# A Nanobody on Nucleoid-Associated Protein FJZ97_02350: Changes at the Interface

The surface covered here belongs to nucleoid-associated protein FJZ97_02350 from a Chloroflexota bacterium. It combines three features: a glycine-rich loop (G29, G30, G31) between strand residues S27, A28 and A32; the acidic loop residue D49, leading into a helix that starts at P50, G51 and L52; and a largely nonpolar helical face with M60, L64 and L67, where D63 adds a negative charge.

Target sequence: MLSQVQRMQAELAQAQADLADQTIEASAGGGAVKVVMTGTQECRSITIDPGLLQSGDTGMVQDLVLLAVNQAIRDSQLLAARRLGPLTGGLAP

The binder is a nanobody, numbered sequentially along the chain shown. Its CDR2 lies near the glycine loop, D49 and G51, while its CDR3 reaches both the glycine loop and the helical face.

Starting sequence: QVQLVESGGGLVQPGGSLRLSCAASGITFSRYIVGWYRQAPGKQRELVARSVTASVTVYADSVKGRFTISRDNDKSTVYLQMNSLKPEDTAVYYCNIIPIYAANEEEDQSWGQGTQVTVSS

Modelled complex:
């Protein structure tokens, strides 16, 4: 029925809107790098401990940022899957 | 693989000092986050101090200004200098290490056996 499709579309739109306002925080290096990301994978902030920057080890900073960002992406995907799973019968990519 | 051996615990009067040591074998110490946790009877294990690098350290609020973490990478040893000890600091103190690039810090961490610190008159 057309009304069931319209209801599903409205619920999916609301879920996407909710996810855009929900955040997760991922970290690497024991909290030396932190990344905040939305459920729609928008990066809202990156925080790097000033002592890490002062060490002069740019490779370590780059590696920890990569780890934190990649973890934030995975956590954002899990957040989205939990929100969308009930709406899509558990097949949400 | 990694063995952690704590030492330096004991009985001390309030206001006293102790220095804990944790020696590690089989690792390049500079590639690890090193730290100290403690667990009092009936309480959950809690972070006391953590050293990510020599210049990146974190302390629990209850120990700031009294405890100092340091590391000697050449000796693969981490220290906890504990000053102005209080009865509330009584606990088993555990050494902890995590590879600095660990993808899952909880799964990749290693713990020592613990050393008892008792602050009592």
């Amino acid at each position: 029925m057309l009304s069931q499709v319209q209801r599903m579309q409205a619920e999916l739109a609301q879920a996407q809107a909710d996810l855009a306002d929900q955040t997760i925080e991922a970290s690497a290096g024991g909290g030396a790098v932190k990344v905040v990301m939305t459920g729609t994978q928008e990066c809202r902030s990156i925080t790097i401990d000033p002592g890490l920057l002062q060490s002069g080890d740019t490779g370590m900073v780059q590696d920890l940022v990569l780890l934190a960002v990649n973890q934030a992406i995975r956590d954002s995907q899990l957040l989205a899957a939990r929100r969308l799973g009930p709406l899509t019968g558990g097949l949400a990519p | 693989q990694v063995q952690l051996v704590e030492s330096g615990g004991g009985l001390v009067q309030p206001g006293g000092s102790l220095r804990l040591s944790c020696a590690a074998s089989g690792i390049t110490f500079s590639r690890y986050i090193v730290g100290w946790y403690r667990q009092a009877p009936g309480k959950q294990r809690e972070l006391v101090a953590r050293s990510v690098t020599a210049s990146v350290t974190v302390y629990a609020d209850s120990v700031k200004g009294r405890f100092t973490i340091s590391r000697d990478n050449d000796k693969s040893t981490v220290y906890l200098q504990m000053n102005s000890l209080k009865p509330e600091d009584t606990a088993v103190y555990y050494c902890n290490i995590i590879p600095i690039y660990a993808a899952n810090e909880e799964e990749d961490q290693s713990w020592g056996q613990g050393t008892q610190v008792t602050v009592s008159s």

All structures and binding outcomes described here are computed; none has been measured. Each variant below is compared with the parent sequence, meaning the best design so far.

## T57L, V58N, A103V

Two changes fall in CDR2 and one in CDR3, where the binder's A103 lightly touches the target's Q71. What happens when all three are made together?

Result: predicted affinity is higher, and all three changes are carried forward. L57, like T57, has no steady target contact. N58 gains a slight touch on the target's G30, and V103 extends the light contact at Q71 to L67 and R74. The larger nonpolar side chain of V103 may help beside L67, but the three changes are not separated.

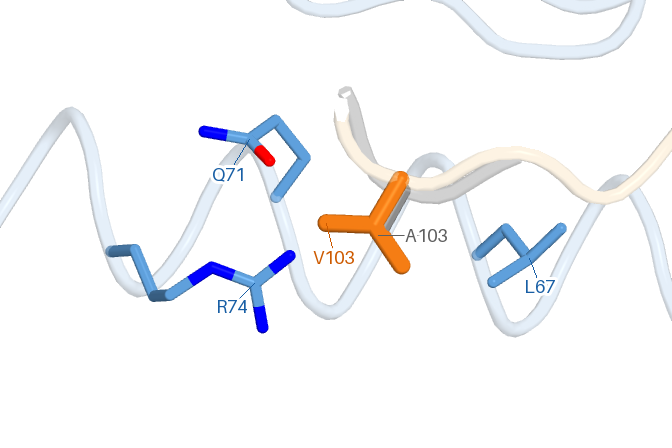
Close-up of A103V near the target's L67, Q71 and R74, with the old side chain in gray, the new one in orange and the target's residues in blue. The close-ups each come from a single predicted structure, whose polar contacts are dashed; only those that persist from model to model count as bonds in the text.

## I33P, S55A, Y101E

In the parent sequence, the binder's I33 rests on the target's G29, S55 on G51, and Y101 against M60, D63, L64 and L67. Can proline, alanine and glutamate take over?

Result: the variant is predicted to destabilize the complex severely, so the parent sequence stays. The model offers no dependable placement for the new side chains. E101 is a likely contributor, since it would bring a negative charge to a mostly nonpolar patch that already holds the acidic D63. The shares of P33 and A55 remain unknown.

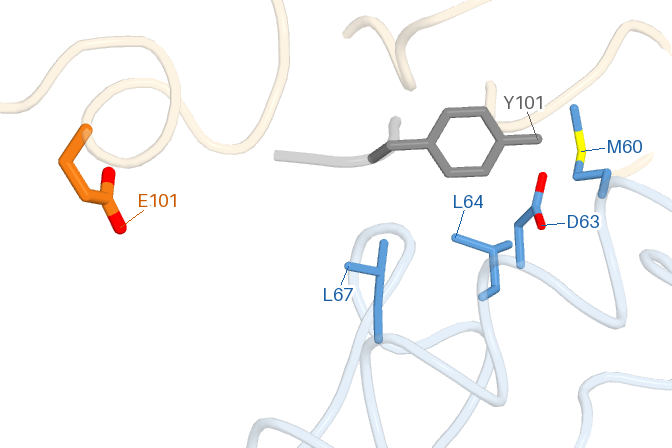
Close-up of Y101E, laid onto the earlier design's pose, with the target's M60, D63, L64 and L67.

## R50S, T53F, V56N

All three positions are in CDR2. The binder's R50 side chain hydrogen-bonds to the backbone of the target's G30, T53 lightly touches G51, L52 and M60, and V56 lies against D49, G51 and L52. Does this new set serve the same surface?

Result: predicted affinity is lower, and the parent sequence is kept. No reliable pose shows where the new side chains go. Serine is much shorter than arginine and carries no charge, so the R50 contact is probably hard to replace, though F53 or N56 could also be responsible.

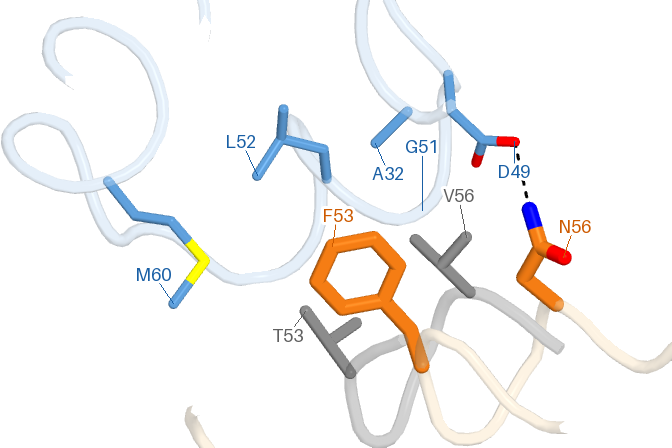
Close-up of T53F and V56N with the target's A32, D49, G51, L52 and M60.

## E105M

The side chain of E105, in the binder's CDR3, hydrogen-bonds to the backbone of the target's G30. What if it becomes methionine, similar in length but uncharged?

Result: the change is computed to be unfavorable, and E105 stays. M105 only grazes G30, and the hydrogen bond is gone. The likely reason is polarity: methionine's nonpolar side chain cannot replace glutamate's link to the exposed backbone of the glycine loop.

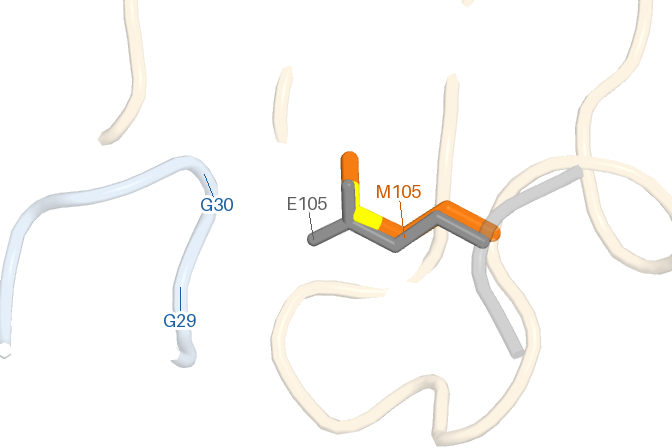
Close-up of E105M with the target's G29 and G30.

## V34A, V56A

V34, in the binder's CDR1, has no steady target contact, while V56 in CDR2 lies against the target's D49, G51 and L52. What follows from trimming both to alanine?

Result: the variant is superior by the computed score, and both changes are carried forward. A56 keeps G51 and L52 but gives up D49. Nearby, the binder's V52 now contacts the target's G29 and A32. A smaller residue at 56 may allow a closer fit of the loop, but A34 changes at the same time, so neither gets sole credit.

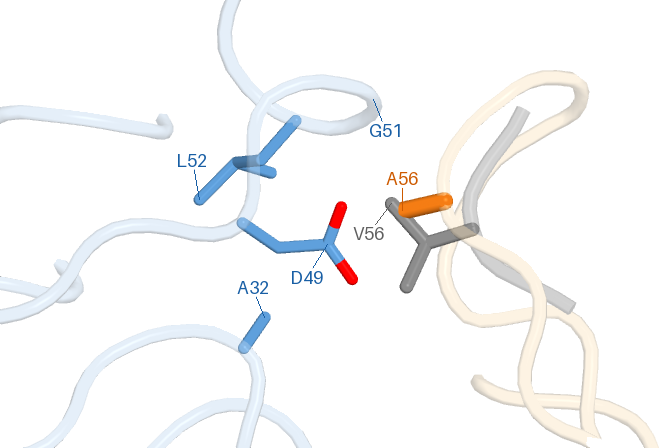
Close-up of V56A with the target's A32, D49, G51 and L52.

## A56S, N58A, Y101L

The binder's A56 sits on the target's G51 and L52, N58 brushes G30 and D49, and Y101 covers D63, L64 and L67. Does this mixed set shift the balance?

Result: predicted affinity is essentially unchanged, so the parent sequence stays. S56 keeps both contacts and adds a hydrogen bond to D49. A58 loses its light touches, and V52 leaves G29. L101 still covers D63, L64 and L67, plausibly because leucine is also large and nonpolar enough for this patch. Gains and losses may offset one another.

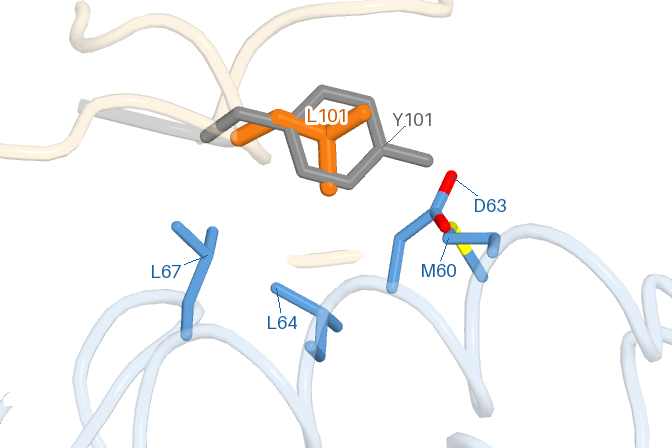
Close-up of Y101L with the target's M60, D63, L64 and L67.

## T53N, S55Y

In the binder's CDR2, T53 lightly touches the target's G51, L52 and M60, while the S55 side chain hydrogen-bonds to the backbone of G51. What do asparagine and tyrosine do here?

Result: the score is about level with that of the parent sequence, which is retained. The N53 side chain now hydrogen-bonds to the G51 backbone, while Y55 gives up that bond and spreads over the target's G51, Q54 and S55. Elsewhere, V52 loses G29 and A56 loses L52. One polar link appears to replace another, which may explain the small net effect.

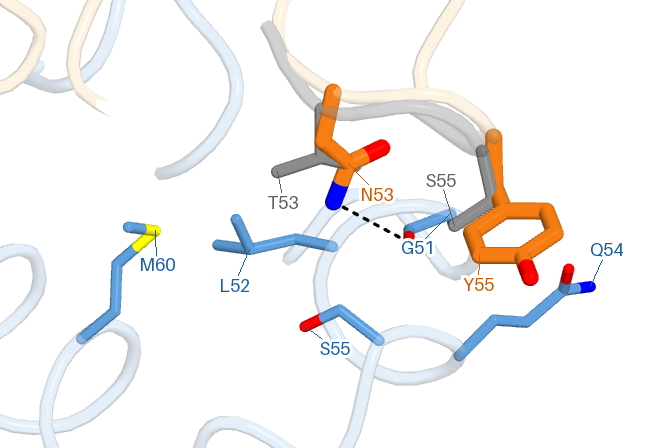
Close-up of S55Y and T53N with the target's G51, L52, Q54, S55 and M60.

## S55G, I100T, V103F

The binder's S55 bonds to the backbone of the target's G51, I100 rests on M60 and L64, and V103 lightly touches Q71. Can the interface absorb a change at each?

Result: predicted affinity is much lower, and none of the changes is kept. The new side chains have no trustworthy placement, so their contacts cannot be read. Threonine is more polar than isoleucine and probably suits M60 and L64 less well, but G55 and F103 may contribute too.

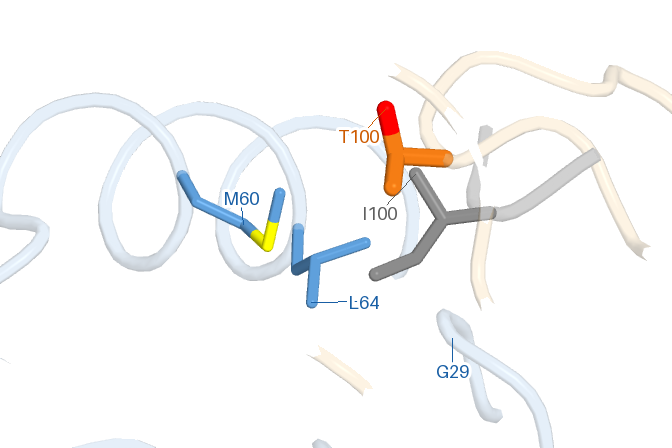
Close-up of I100T with the target's G29, M60 and L64.

## S55Y, I100W, V103D

The same three positions now receive two aromatic residues and an acid. Does more bulk at 100 help the binder against the target's M60 and L64?

Result: the combination is computed to be strongly unfavorable, leaving the parent sequence in place. Again, the model settles on no clear arrangement. W100 is much larger than isoleucine and may not fit the space beside the helix. Y55 has already appeared in a variant of unchanged score, so it is a weaker suspect, but the individual effects are not isolated.

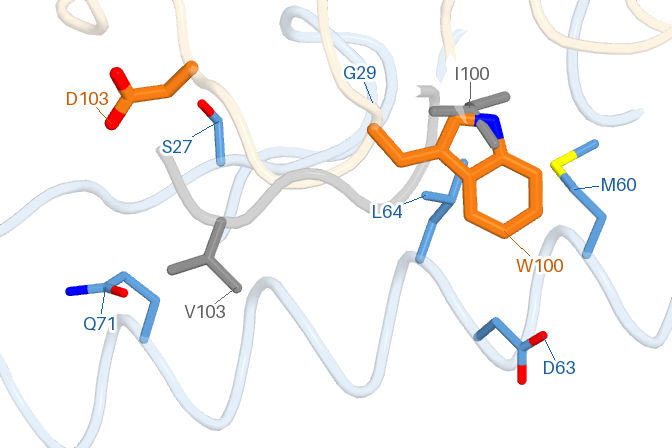
Close-up of I100W and V103D with the target's S27, G29, M60, D63, L64 and Q71.

## A56H

Only one residue changes here. The binder's A56 sits against the target's G51 and L52; how does histidine fare in its place?

Result: the change is predicted to destabilize the complex, and A56 stays. H56 contacts the target's G31 and D49 instead, and the whole pose shifts. The binder's R31 gains M60, and T53 gains G51 and a hydrogen bond to D49. In exchange, I33 and V52 leave G29, and R50 loses its bond to the G30 backbone. Histidine's size is the probable problem, since the small, polar S56 appeared without a predicted loss.

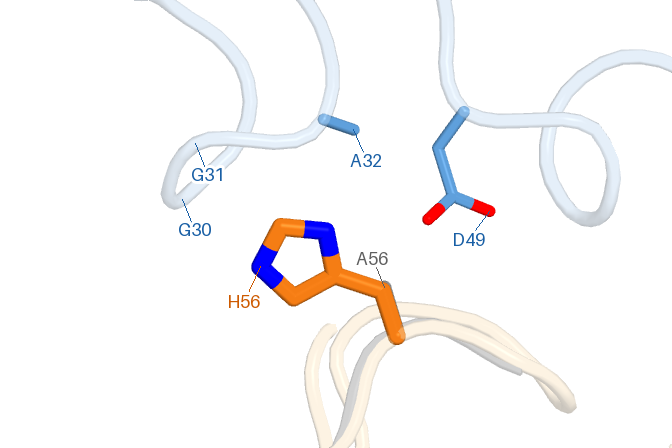
Close-up of A56H, with the old binder laid onto the new pose, and the target's G30, G31, A32 and D49.

## I98P

I98, in the binder's CDR3, makes no steady target contact in the parent sequence. What does a rigid proline do there?

Result: predicted affinity barely moves, so I98 is retained. The pose, however, does move. P98 now touches the target's G30, R50 reaches G31 and forms a salt bridge with D49, and T53 meets M60. Against this, V52 loses G29 and A32, and S55 loses its bond to the G51 backbone. The new contacts seem to pay only for the old ones.

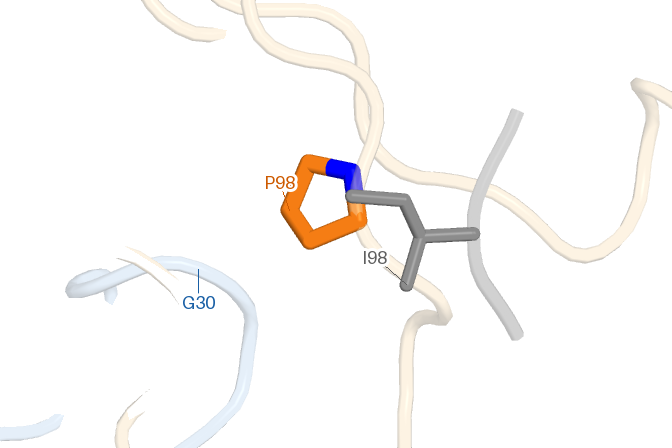
Close-up of I98P with the target's G30.

## I33L, T53A, Y101T

The binder's I33 rests on the target's G29, T53 lightly touches G51, L52 and M60, and Y101 covers D63, L64 and L67. Can smaller or reshaped side chains hold the same ground?

Result: the variant is far inferior by the computed score, and the parent sequence continues. L33 keeps G29, and A53 still makes light contacts, now with G51, L52 and the target's S55. T101 retains only L67. V52 also leaves G29, and A56 leaves G51 and L52. Threonine is probably too small to cover the patch that tyrosine covers, although the three changes are not tested apart.

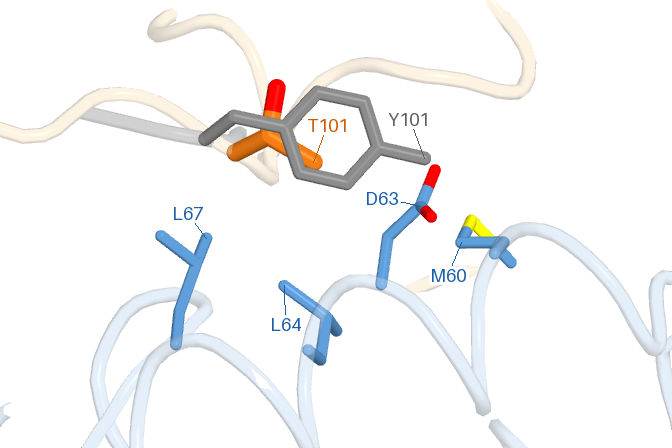
Close-up of Y101T with the target's M60, D63, L64 and L67.

## S30F, Y101D

The binder's S30 brushes the target's M60, and Y101 covers D63, L64 and L67. What do an added aromatic ring and an added acid do?

Result: predicted affinity is much lower, and neither change is kept. F30 makes no steady contact, and D101 only skims L64 and L67. T53 gains a hydrogen bond to the G51 backbone, while S55 trades its own bond there for one to Q54. V52 loses A32, and A56 loses L52. A charged aspartate is likely a poor match for nonpolar L64 and L67 beside acidic D63, though F30 may add to the loss.

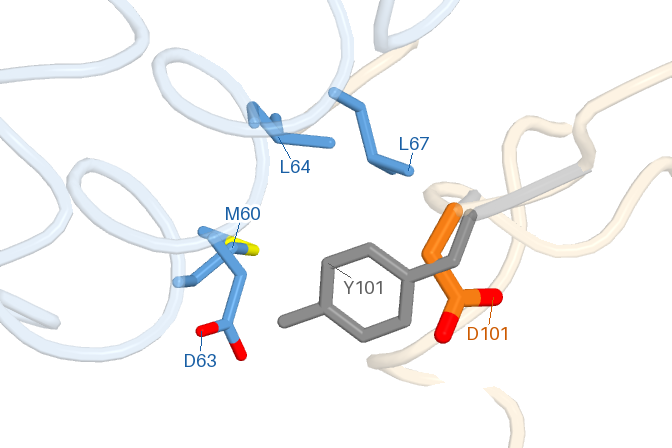
Close-up of Y101D with the target's M60, D63, L64 and L67.

## T53V, S55A

Both changes replace a hydroxyl-bearing residue in the binder's CDR2 with a nonpolar one. Can this loop do without those polar groups near the target's G51?

Result: the pair is computed to be unfavorable, so T53 and S55 remain. V53 now contacts the target's S55, and A55 stays on G51 without the hydrogen bond. R31 gains M60, and L57 gains A32 and D49, yet V52 loses G29 and A32, and A56 loses G51. Reduced polarity may matter, but this pair cannot show which position is responsible.

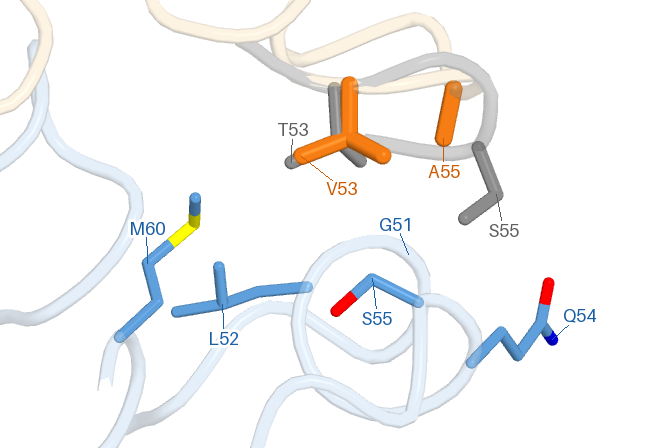
Close-up of T53V and S55A with the target's G51, L52, Q54, S55 and M60.

## E105D

Aspartate keeps the negative charge of the binder's E105 but is shorter. Is the charge alone enough at the glycine loop?

Result: predicted affinity is lower, and E105 is retained. D105 merely skims the target's G30 and G31, without the hydrogen bond to the G30 backbone. N58 gains a hydrogen bond to D49, but I100 loses L64. The shorter side chain probably falls short of the contact, which suggests that length matters here as well as polarity.

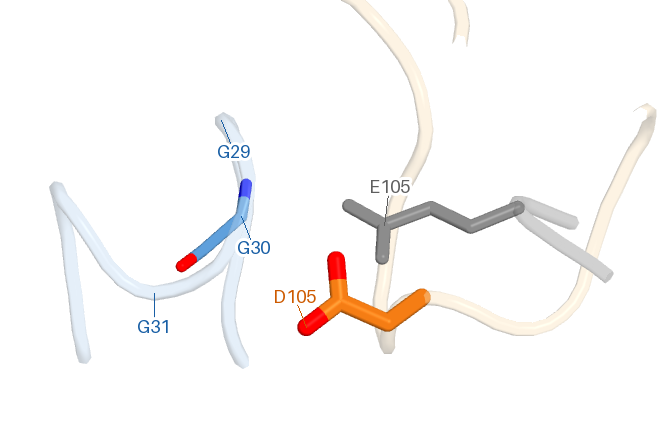
Close-up of E105D with the target's G29, G30 and G31.

## S55A

This variant tests S55 alone. How much does its hydrogen bond to the backbone of the target's G51 contribute?

Result: the score is practically unchanged, and the parent sequence keeps S55. A55 loses the bond but sits against the target's G51 and Q54, while A56 loses L52. The bond therefore appears to add little by itself. The earlier loss with T53V and S55A together then points to V53, or to the pairing, rather than to A55 alone.

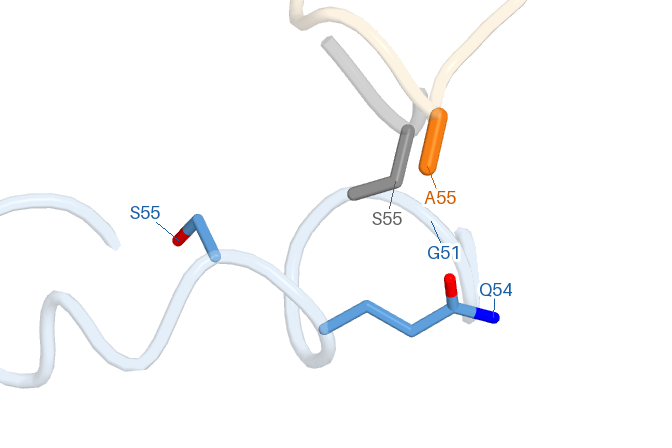
Close-up of S55A with the target's G51, Q54 and S55.

## I33A

The binder's I33, in CDR1, rests on the target's G29. What happens when most of that side chain is removed?

Result: the change is predicted to stabilize the complex, and A33 is carried forward. A33 only lightly touches G29 and G30. Meanwhile, R50 gains contacts with G31 and A32 and a salt bridge with D49. V52 loses G29 and A32, and S55 loses its bond to the G51 backbone. The smaller side chain may make room for R50 to pair its positive charge with acidic D49.

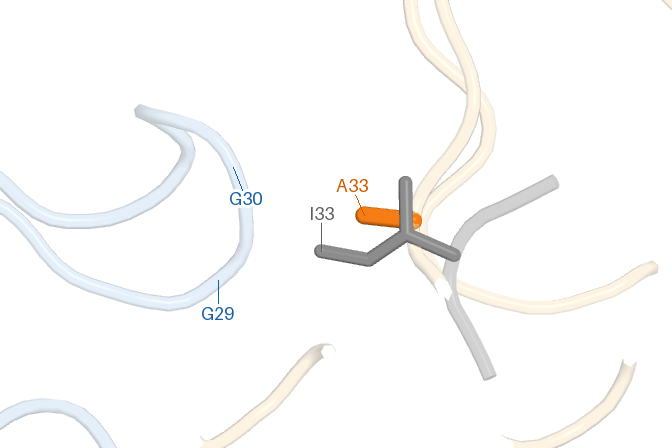
Close-up of I33A with the target's G29 and G30.

## I100W, Y101M

In the parent sequence, the binder's I100 rests on the target's L64 and forms a backbone-to-backbone hydrogen bond with G29. Y101 covers M60, D63, L64 and L67. Can tryptophan and methionine replace this pair?

Result: the pair is predicted to destabilize the complex severely, and the parent sequence is kept. No dependable pose emerges, so the fate of these contacts is unknown. Tryptophan's bulk is a plausible cause, but M101 cannot be cleared.

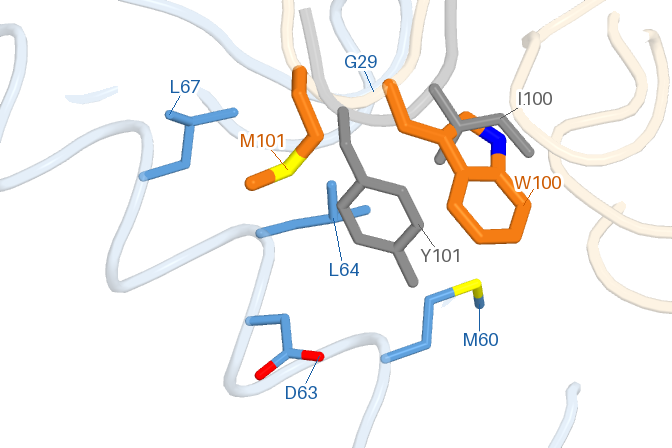
Close-up of I100W and Y101M with the target's G29, M60, D63, L64 and L67.

## R50L, N58R

The binder's R50 bonds to the G30 backbone, contacts G30, G31 and A32, and forms a salt bridge with the target's D49. N58 also hydrogen-bonds to D49. Can an arginine at 58 make up for losing the one at 50?

Result: predicted affinity is much lower, and both changes are dropped. L50 keeps only G30. R58 bonds to the G30 backbone but sits near the target's K34, which is also positively charged. S55 regains its bond to the G51 backbone, and A56 regains G51, while E105 loses S27, A28 and its bond to the G29 backbone. The lost charge pairing with D49 is a likely cause, with R58's repulsion possibly adding to it.

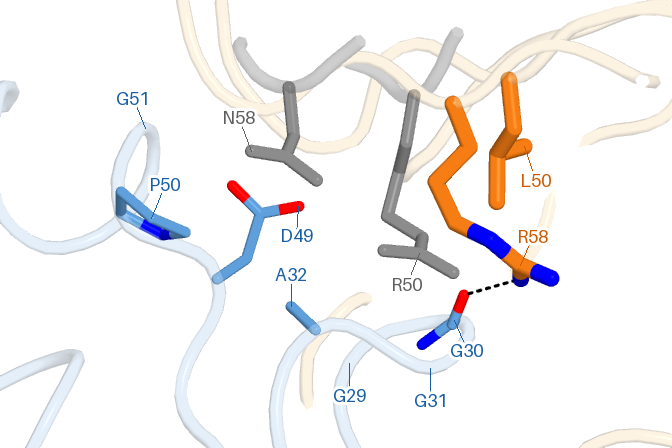
Close-up of R50L and N58R with the target's G29, G30, G31, A32, D49, P50 and G51.

## The best design

The best design overall is the I33A variant, which also carries T57L, V58N, A103V, V34A and V56A. Its predicted affinity is far higher than that of the starting sequence, and its modelled interface is held with moderate confidence.

Final sequence: QVQLVESGGGLVQPGGSLRLSCAASGITFSRYAAGWYRQAPGKQRELVARSVTASALNYADSVKGRFTISRDNDKSTVYLQMNSLKPEDTAVYYCNIIPIYAVNEEEDQSWGQGTQVTVSS

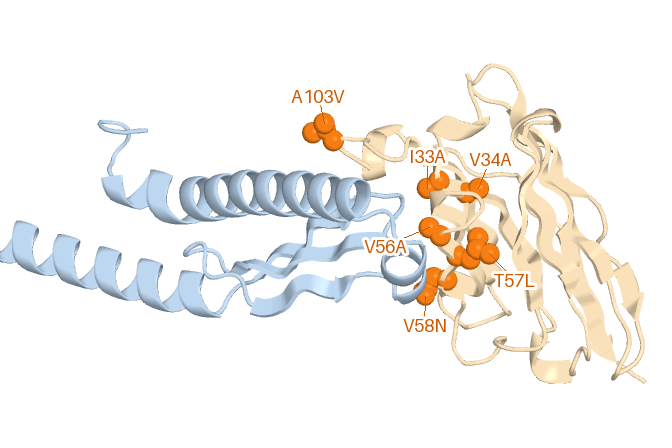
The whole final complex, with the target in pale blue, the binder in pale orange and the side chains that differ from the start as orange spheres.

## What this target wants from a binder

The predictions favor a polar grip on the glycine loop and D49, combined with a nonpolar cover over the helical face.

At 105, they favor glutamate. Methionine and aspartate each lower predicted affinity when tested alone, so both length and polarity seem to count. At 50, they favor arginine, which can reach the G30 backbone and pair with D49; serine and leucine appear only in weaker combinations.

At 101, a large side chain that covers D63, L64 and L67 looks best. Tyrosine serves well, and leucine appears in a combination of unchanged score. Threonine and the acids appear only in much weaker ones, making small or negatively charged residues poor bets. At 100, isoleucine is the safe choice; threonine and tryptophan occur only in failing combinations, so their own effects remain unproven.

Small residues are favored where the loops meet the target. Alanine at 33 is predicted to beat isoleucine on its own. At 56, alanine belongs to an improved pair, serine to a neutral set, and histidine alone is unfavorable. Position 55 is more forgiving: alanine alone changes little. At 53, threonine is the cautious choice, although asparagine appears in a neutral pair.

The gain from L57, N58 and V103 belongs to the set. In the final model, N58 also hydrogen-bonds to D49, whereas arginine there risks repulsion from K34.